Nanobody design against a phage integrase N-terminal SAM-like domain

The target is a phage integrase N-terminal SAM-like domain-containing protein from Marinilabiliaceae.

Target sequence: MRKKTSLTIVERAMVLVPEFKSRAVKLEHQVVLRGQSASTLNNYIRRIALFVIHFEKLPEQVSEDEINEYLVALARDPKAPSRSSFKHMVYGLRYYYRLLGMNKKAIALPSLKQDTKLPIVLNQQELKMLFAV

Starting nanobody, numbered sequentially along the chain: QVQLVESGGGLVQPGGSLRLSCAASGFTFSDYAMYWVRQAPGKGPEWLSHMKGPGSNPKYTDSVKGRFTISRDNAKNTLYLQMNSLKPDDTAVYYCVAYEVLFPEPEYWGQGTQVTVSS

Modelled complex:
């Protein structure tokens, strides 16, 4: 059995939403212009591509409510990617929206705080969810 | 375990028709998006058509739009590709591909079925 047939995640997104190709090029140009690494570009573009595959729409075409439901599903599913993968999804989307001048959508994304252990458990339910092991 | 088994390929003359089937097992069929992909000799893979779960509208690449029809039967856990007005350029191995909608990695591939269009 030969494995020459699979598409990359970015290629799959471009097939499903052809306009994504122009967005991917724009992302690449801005990462280069800002002096960011190829690893940073790969993380952002891969996350945006997964988002595009999921919704079959460009991120600017997806409502804030739909995005929030998606992010909650990613955060809560036992199969969910690592915490780093979730952070990269939010970073990638924020970068993407700001690149397009869509500050309202960028601001609507969850604020990412460092995973800091709190000294007091004032709201145990919220703390347990935050530190879910 | 996820299994995808394609069938319905074969030799057909130009202008003819074939119907490909992809029998799926080992997962909740309605949670998975399904694609048809083909690979012709010496070429890279070409994604042809896709359905995202039950009720979504199908999508097609330009080269097959109007000639190929994708459908799924959720009661039989089977994906179909009806191929009409076949051309020699349609000669390829045709693969059924599936992935979970929320977590689109990994994707699962069948072994493929050969379609040959020649006079």
């Amino acid at each position: 059995m030969r494995k020459k047939t699979s598409l990359t995640i970015v290629e799959r997104a471009m097939v499903l939403v052809p306009e994504f190709k122009s967005r991917a090029v724009k992302l690449e140009h801005q990462v280069v212009l800002r002096g960011q690494s190829a690893s940073t570009l790969n993380n952002y573009i891969r996350r945006i591509a997964l988002f595009v595959i999921h919704f079959e729409k460009l991120p600017e075409q997806v409502s804030e409510d739909e995005i929030n439901e998606y992010l909650v599903a990613l955060a809560r599913d036992p199969k969910a990617p690592s915490r780093s993968s979730f952070k990269h999804m939010v970073y990638g989307l924020r970068y993407y929206y700001r690149l397009l001048g869509m500050n309202k959508k960028a601001i609507a994304l969850p604020s990412l705080k460092q995973d800091t252990k709190l000294p007091i458990v004032l709201n145990q339910q919220e703390l347990k969810m935050l530190f879910a092991v | 375990q996820v299994q995808l088994v394609e069938s319905g390929g074969g030799l057909v003359q130009p202008g003819g028709s074939l119907r490909l089937s992809c029998a799926a097992s080992g997962f909740t069929f309605s949670d998975y998006a399904m694609y048809w992909v083909r690979q012709a000799p010496g070429k890279g893979p070409e994604w042809l058509s896709h359905m995202k779960g039950p009720g979504s509208n199908p999508k097609y690449t330009d080269s097959v739009k109007g000639r190929f029809t994708i459908s799924r039967d959720n009661a039989k856990n089977t994906l179909y590709l009806q191929m009409n007005s076949l051309k020699p350029d349609d000669t390829a191995v045709y693969y059924c591909v599936a992935y979970e909608v929320l977590f689109p990695e990994p994707e699962y591939w069948g072994q493929g079925t050969q379609v040959t269009v020649s006079s």

All structures and effects on binding here come from prediction, and none has been measured in a lab.

Round 1 is Y99D+E105K, both in the binder's CDR3. Y99 rests against the target's R12 and I53, while E105 touches its I9 and forms a salt bridge with its R46. For this binder, the pair is predicted to hinder binding badly. No reliable pose emerges, perhaps because an aromatic contact is removed and a positive charge is placed near R46. The starting design remains the parent, the best so far.

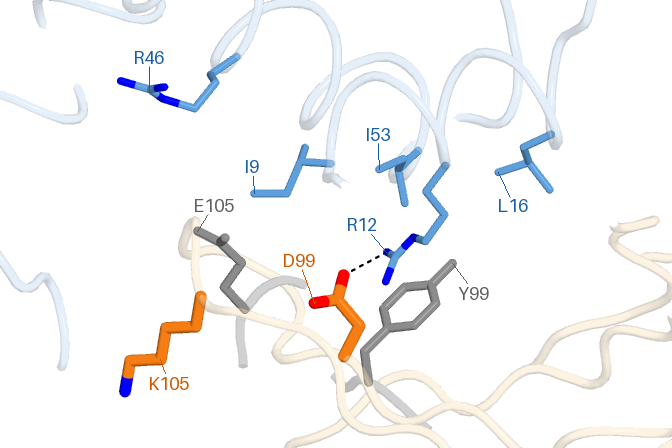
Y99D+E105K near target I9, R12, R46 and I53, with old side chains gray, new ones orange and target residues blue. Throughout, dashed lines are the polar contacts of just the one model drawn; the discussion ignores those that don't recur across predictions.

Round 2 is H50T+L102T. H50 in CDR2 touches target L16 and hydrogen bonds to target E56, and L102 in CDR3 lies against target Y70, A73 and L74. The computed consequence is greatly weakened binding. The complex cannot be placed with confidence. Threonine may be too small and polar for the greasy patch at 102, though H50T could also contribute.

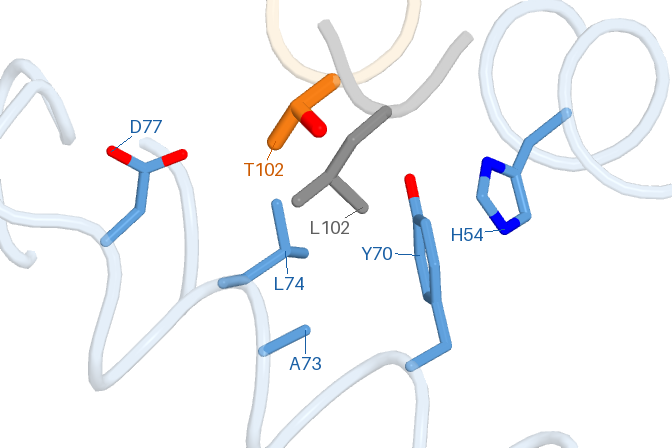
L102T beside target Y70, A73 and L74.

Round 3, K52A+L102S, replaces that leucine along with CDR2's K52, which hydrogen bonds to the target's H54 backbone and leans on its E56. Due to these replacements, the modelled interaction is severely undermined. The pose is again uncertain, plausibly because neither short side chain can reach the old partners.

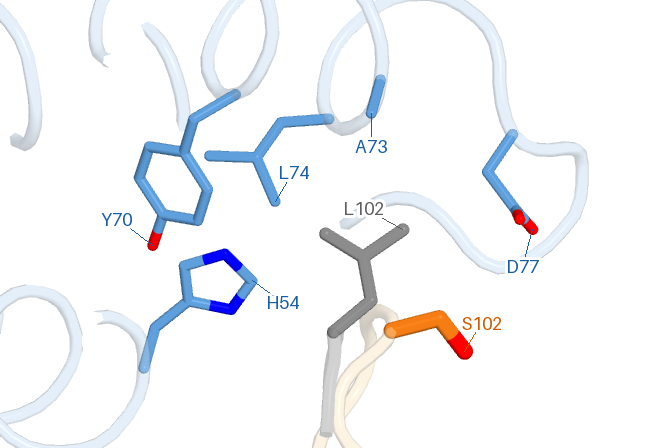
L102S laid onto the parent's pose, near target Y70, A73 and L74.

Round 4 tries K52R alone, at the same site beside target H54 and E56. This replacement is predicted to help binding. Arginine hydrogen bonds to the backbone of both I53 and H54 and adds a salt bridge to E56, probably because its guanidinium group can serve several acceptors at once. Binder H50 loses its hydrogen bond to E56, and binder W47 leaves target R12. K52R goes into the parent.

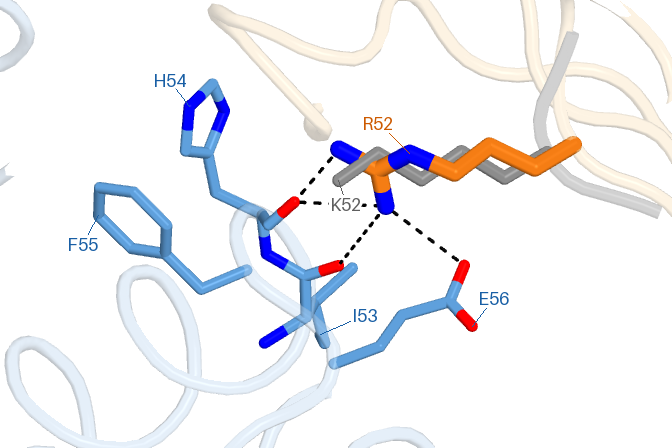
K52R with target I53, H54, F55 and E56.

Round 5 is V101S+E107R in CDR3. V101 makes a backbone hydrogen bond to target H54, and E107 forms a salt bridge with target R12. The expected consequence is much weaker binding. There is no trustworthy pose. Setting arginine against R12 is a likely cause, although serine may also loosen the loop.

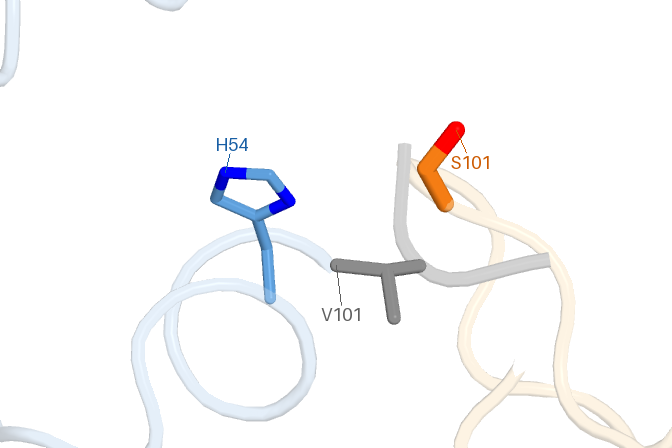
V101S laid onto the parent's pose, next to target H54.

Round 6, V101T+P106I, changes the same valine plus CDR3's P106, which has no steady target contact. Due to this pair, the predicted interaction is strongly reinforced. T101 keeps the backbone bond to H54, and I106 reaches target P81. Binder E105 moves onto target L50, giving up I9 and the R46 salt bridge, so that bridge appears dispensable. Threonine retains valine's branched shape, and removing proline may let the loop settle differently, but their contributions cannot be separated. Both join the parent.

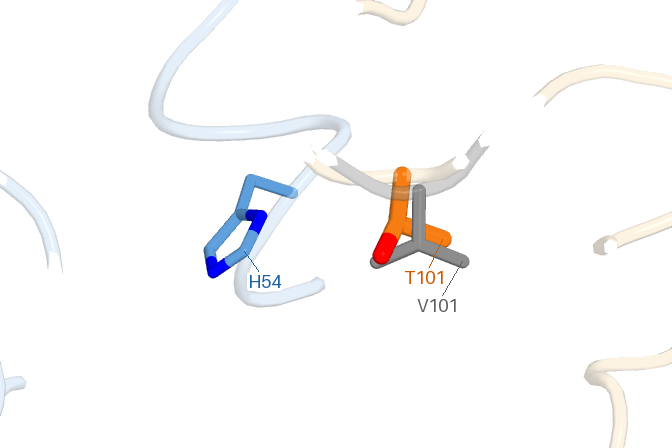
V101T next to target H54.

Round 7 is K59M, at a CDR2 lysine that forms a salt bridge with target E56. For this binder, K59M is predicted to be about binding-neutral. Methionine touches target L16 instead, and that nonpolar contact may offset the lost charge pair. The parent keeps K59.

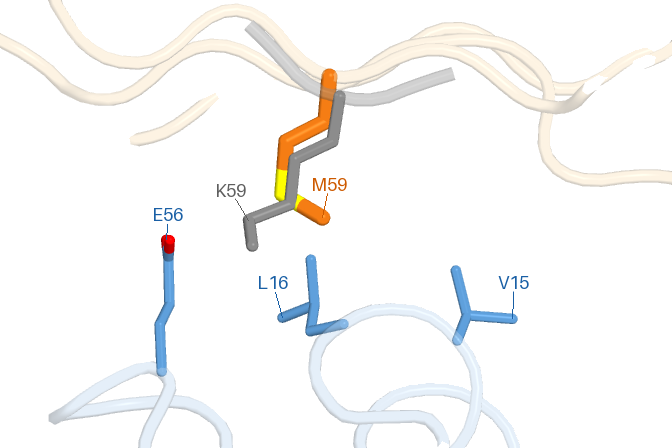
K59M among target V15, L16 and E56.

Round 8 is Y99W+F103K. Y99 now sits on target I53, while F103 in CDR3 covers target L74, D77, K79, A80 and P81. The modelled consequence is sharply weakened binding. No dependable pose is found. Tryptophan may be too bulky, or lysine may suit a partly nonpolar surface next to K79 poorly.

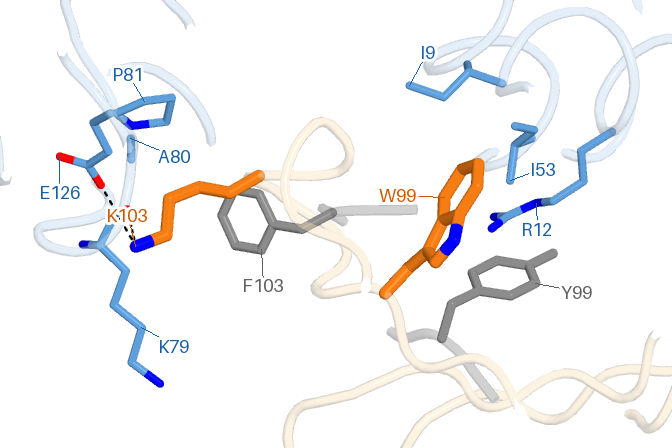
Y99W+F103K near target R12, I53, K79, A80 and P81.

Round 9 is T101D+E105V. T101 holds the backbone bond to target H54, and E105 touches target L50 and P81. Due to the two replacements, the computed interaction is heavily undermined. The pose shifts: D101 only grazes H54, V105 keeps L50, and binder F103 leaves target D77, K79 and A80. New hydrogen bonds from binder R52 and L102 do not compensate, which suggests that the seating of the whole loop matters more.

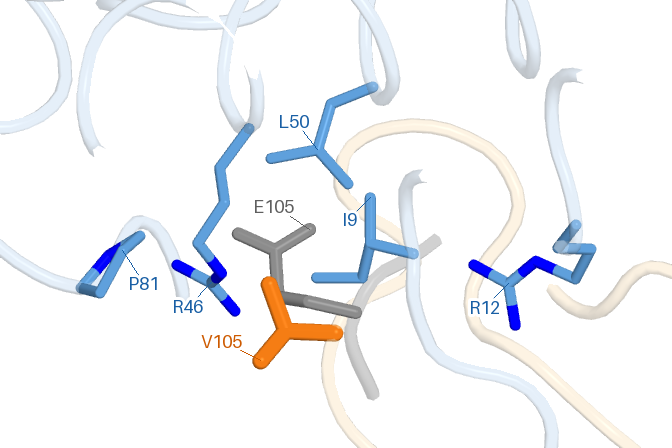
E105V with target R46, L50 and P81.

Round 10 is L102Q+P104S. L102 contacts target Y70, A73, L74 and D77, while CDR3's P104 rests on target L50 and I53 and makes a backbone hydrogen bond to target R12. The pair is expected to hinder binding greatly. The pose becomes unreliable, possibly because two nonpolar anchors turn polar and proline's rigidity is lost.

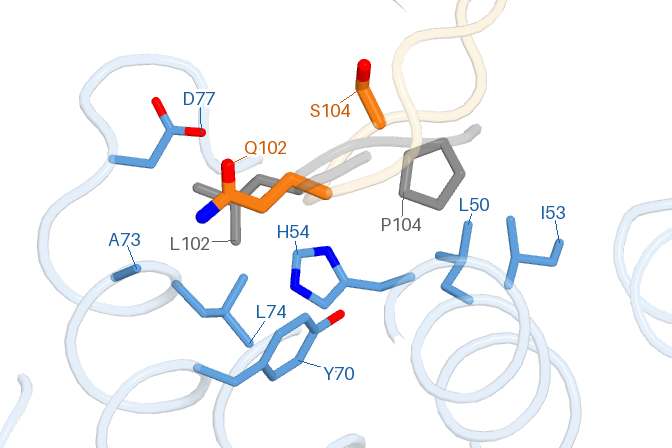
L102Q+P104S near target L50, I53, Y70, A73 and L74.

Round 11 is H50M+L102H, with H50 starting on target L16 and L102 on the same patch around target Y70. The predicted consequence is far weaker binding. M50 touches R12 and L16, and H102 keeps Y70 and A73 but trades L74 and D77 for target H54. The binder's K59 salt bridge and T101 backbone bond also disappear. Every design lacking L102 has now fared badly, hinting at a need for leucine's nonpolar shape, although each carries a second replacement.

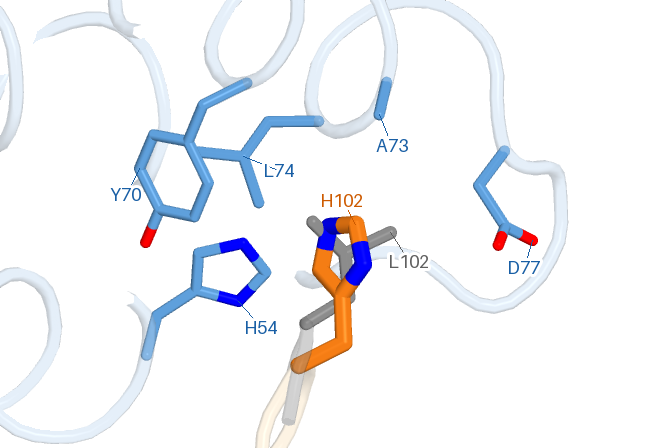
L102H among target H54, Y70, A73, L74 and D77.

Round 12 is M34A+F103L. M34 in CDR1 has no steady target contact, and F103 spans target L74, D77 and K79 through P81. Due to this pair, the modelled interaction is reinforced. A34 makes no steady contact either, and L103 touches only K79 and A80, so the contacts do not explain the gain. Position 103 apparently need not be aromatic. Both replacements enter the parent.

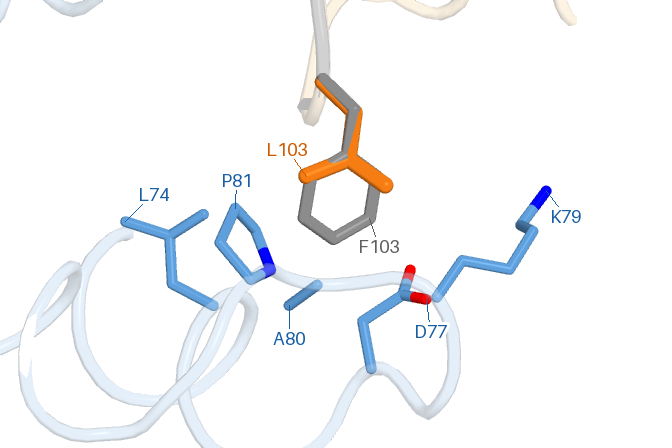
F103L with target L74, D77, K79, A80 and P81.

Round 13 is D31E+E100D. D31 in CDR1 has no lasting contact, while E100 in CDR3 forms a salt bridge with target K79. For this binder, the pair is computed to be roughly binding-neutral. E31 stays off the target, and D100 loses the bridge and sits near the like-charged target D77, at little apparent cost. The parent is unchanged.

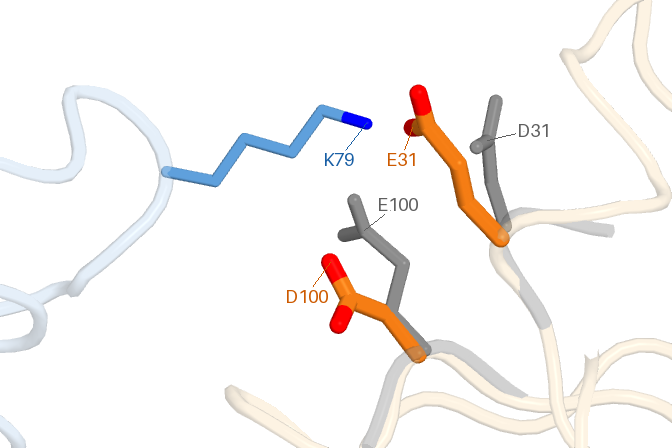
D31E+E100D, with target K79 drawn.

Round 14, G53D+E100D, shortens the same acid and replaces a CDR2 glycine with no steady target contact. The expected consequence is essentially preserved binding. D53 finds no partner, D100 does bridge to K79, and binder R52 no longer packs against target E56. Keeping the K79 bridge seems to bring no advantage, and the parent stays.

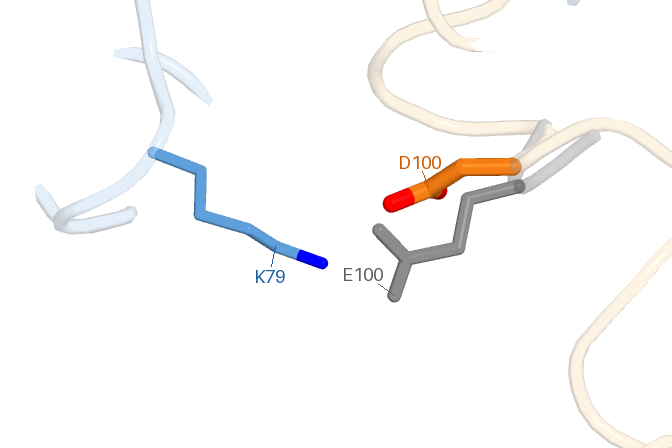
E100D beside target K79.

Round 15 makes E100D by itself, at the glutamate paired with target K79. With this replacement, the predicted interaction is largely undisturbed. D100 has no steady contact here. All three D100 designs fare alike with or without the bridge, so it probably contributes little. The parent keeps E100.

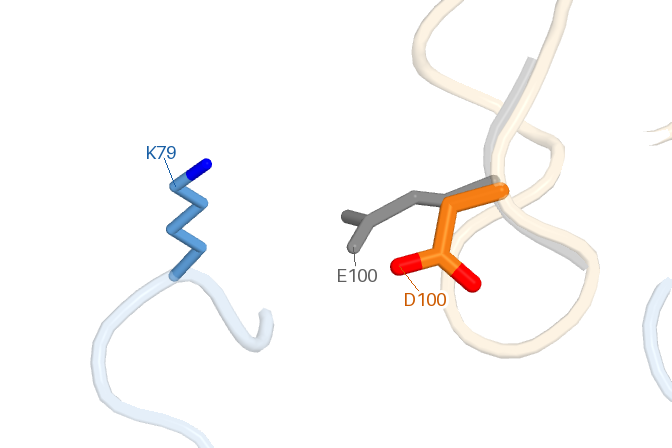
E100D alone, with target K79.

Round 16 is Y35G+E107D. Y35 in CDR1 just brushes target L7 and R12, and E107 both lies against R12 and forms a salt bridge with it. The pair is predicted to hinder binding severely. G35 makes no steady contact, and D107 keeps the bridge without the packing. The binder's K59 bridge is lost, as are framework contacts from P45 and W109 to target T5 and S6. Glycine may remove support beneath CDR3, or the shorter acid may pull the binder out of position.

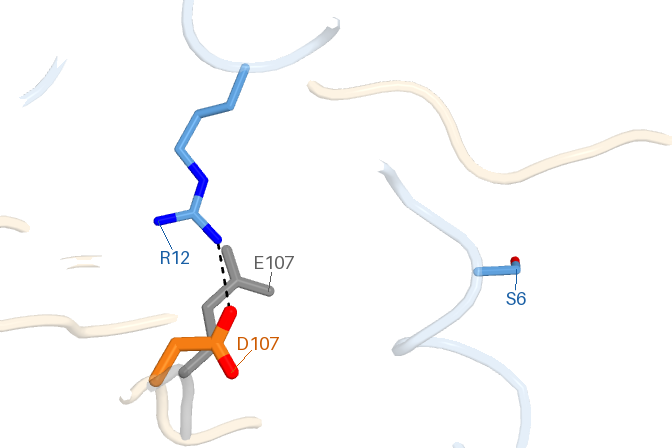
E107D with target S6 and R12.

The best design overall is the round 12 parent, M34A+K52R+V101T+F103L+P106I. It has a confidently modelled interface and is predicted to bind far better than the start.

Final sequence: QVQLVESGGGLVQPGGSLRLSCAASGFTFSDYAAYWVRQAPGKGPEWLSHMRGPGSNPKYTDSVKGRFTISRDNAKNTLYLQMNSLKPDDTAVYYCVAYETLLPEIEYWGQGTQVTVSS

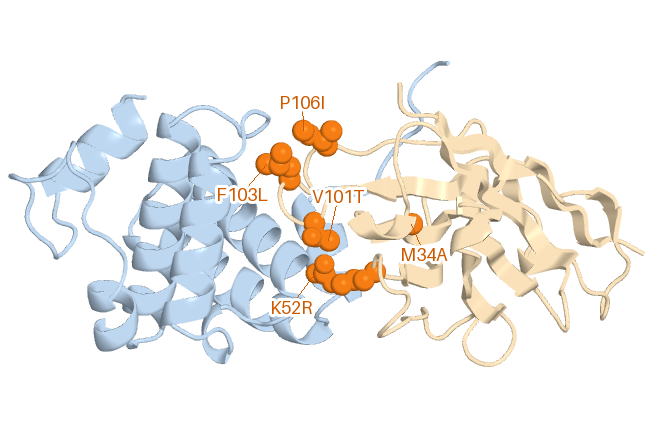
The final complex, with the target pale blue, the binder pale orange and side chains that differ from the start as orange spheres.

The predictions favor a CDR3 that lays nonpolar side chains on the target's helices: L102 on Y70, A73 and L74, P104 on L50 and I53, and Y99 on I53. They also favor leucine at binder 103 against target K79 and A80, and threonine at 101 with its backbone bonded to target H54, though both arrive with partner replacements. Isoleucine at 106 belongs to the largest gain, but its P81 contact is not steady in the final model. Framework P45, W47 and W109 cover the target's T5 to L7 stretch.

Among charged positions, the clearest preference is arginine at binder 52, reaching target E56 and the I53 and H54 backbone. Glutamate at 107 against target R12 also looks worth keeping, whereas the salt bridges to target R46 and K79, and the one from binder K59, appear optional. The predictions disfavor polar residues at 102 or 104, lysine at 103 or 105, arginine at 107, aspartate at 99 or 101, and glycine at 35. Those warnings all come from paired replacements, so each is less certain than the benefit predicted for K52R.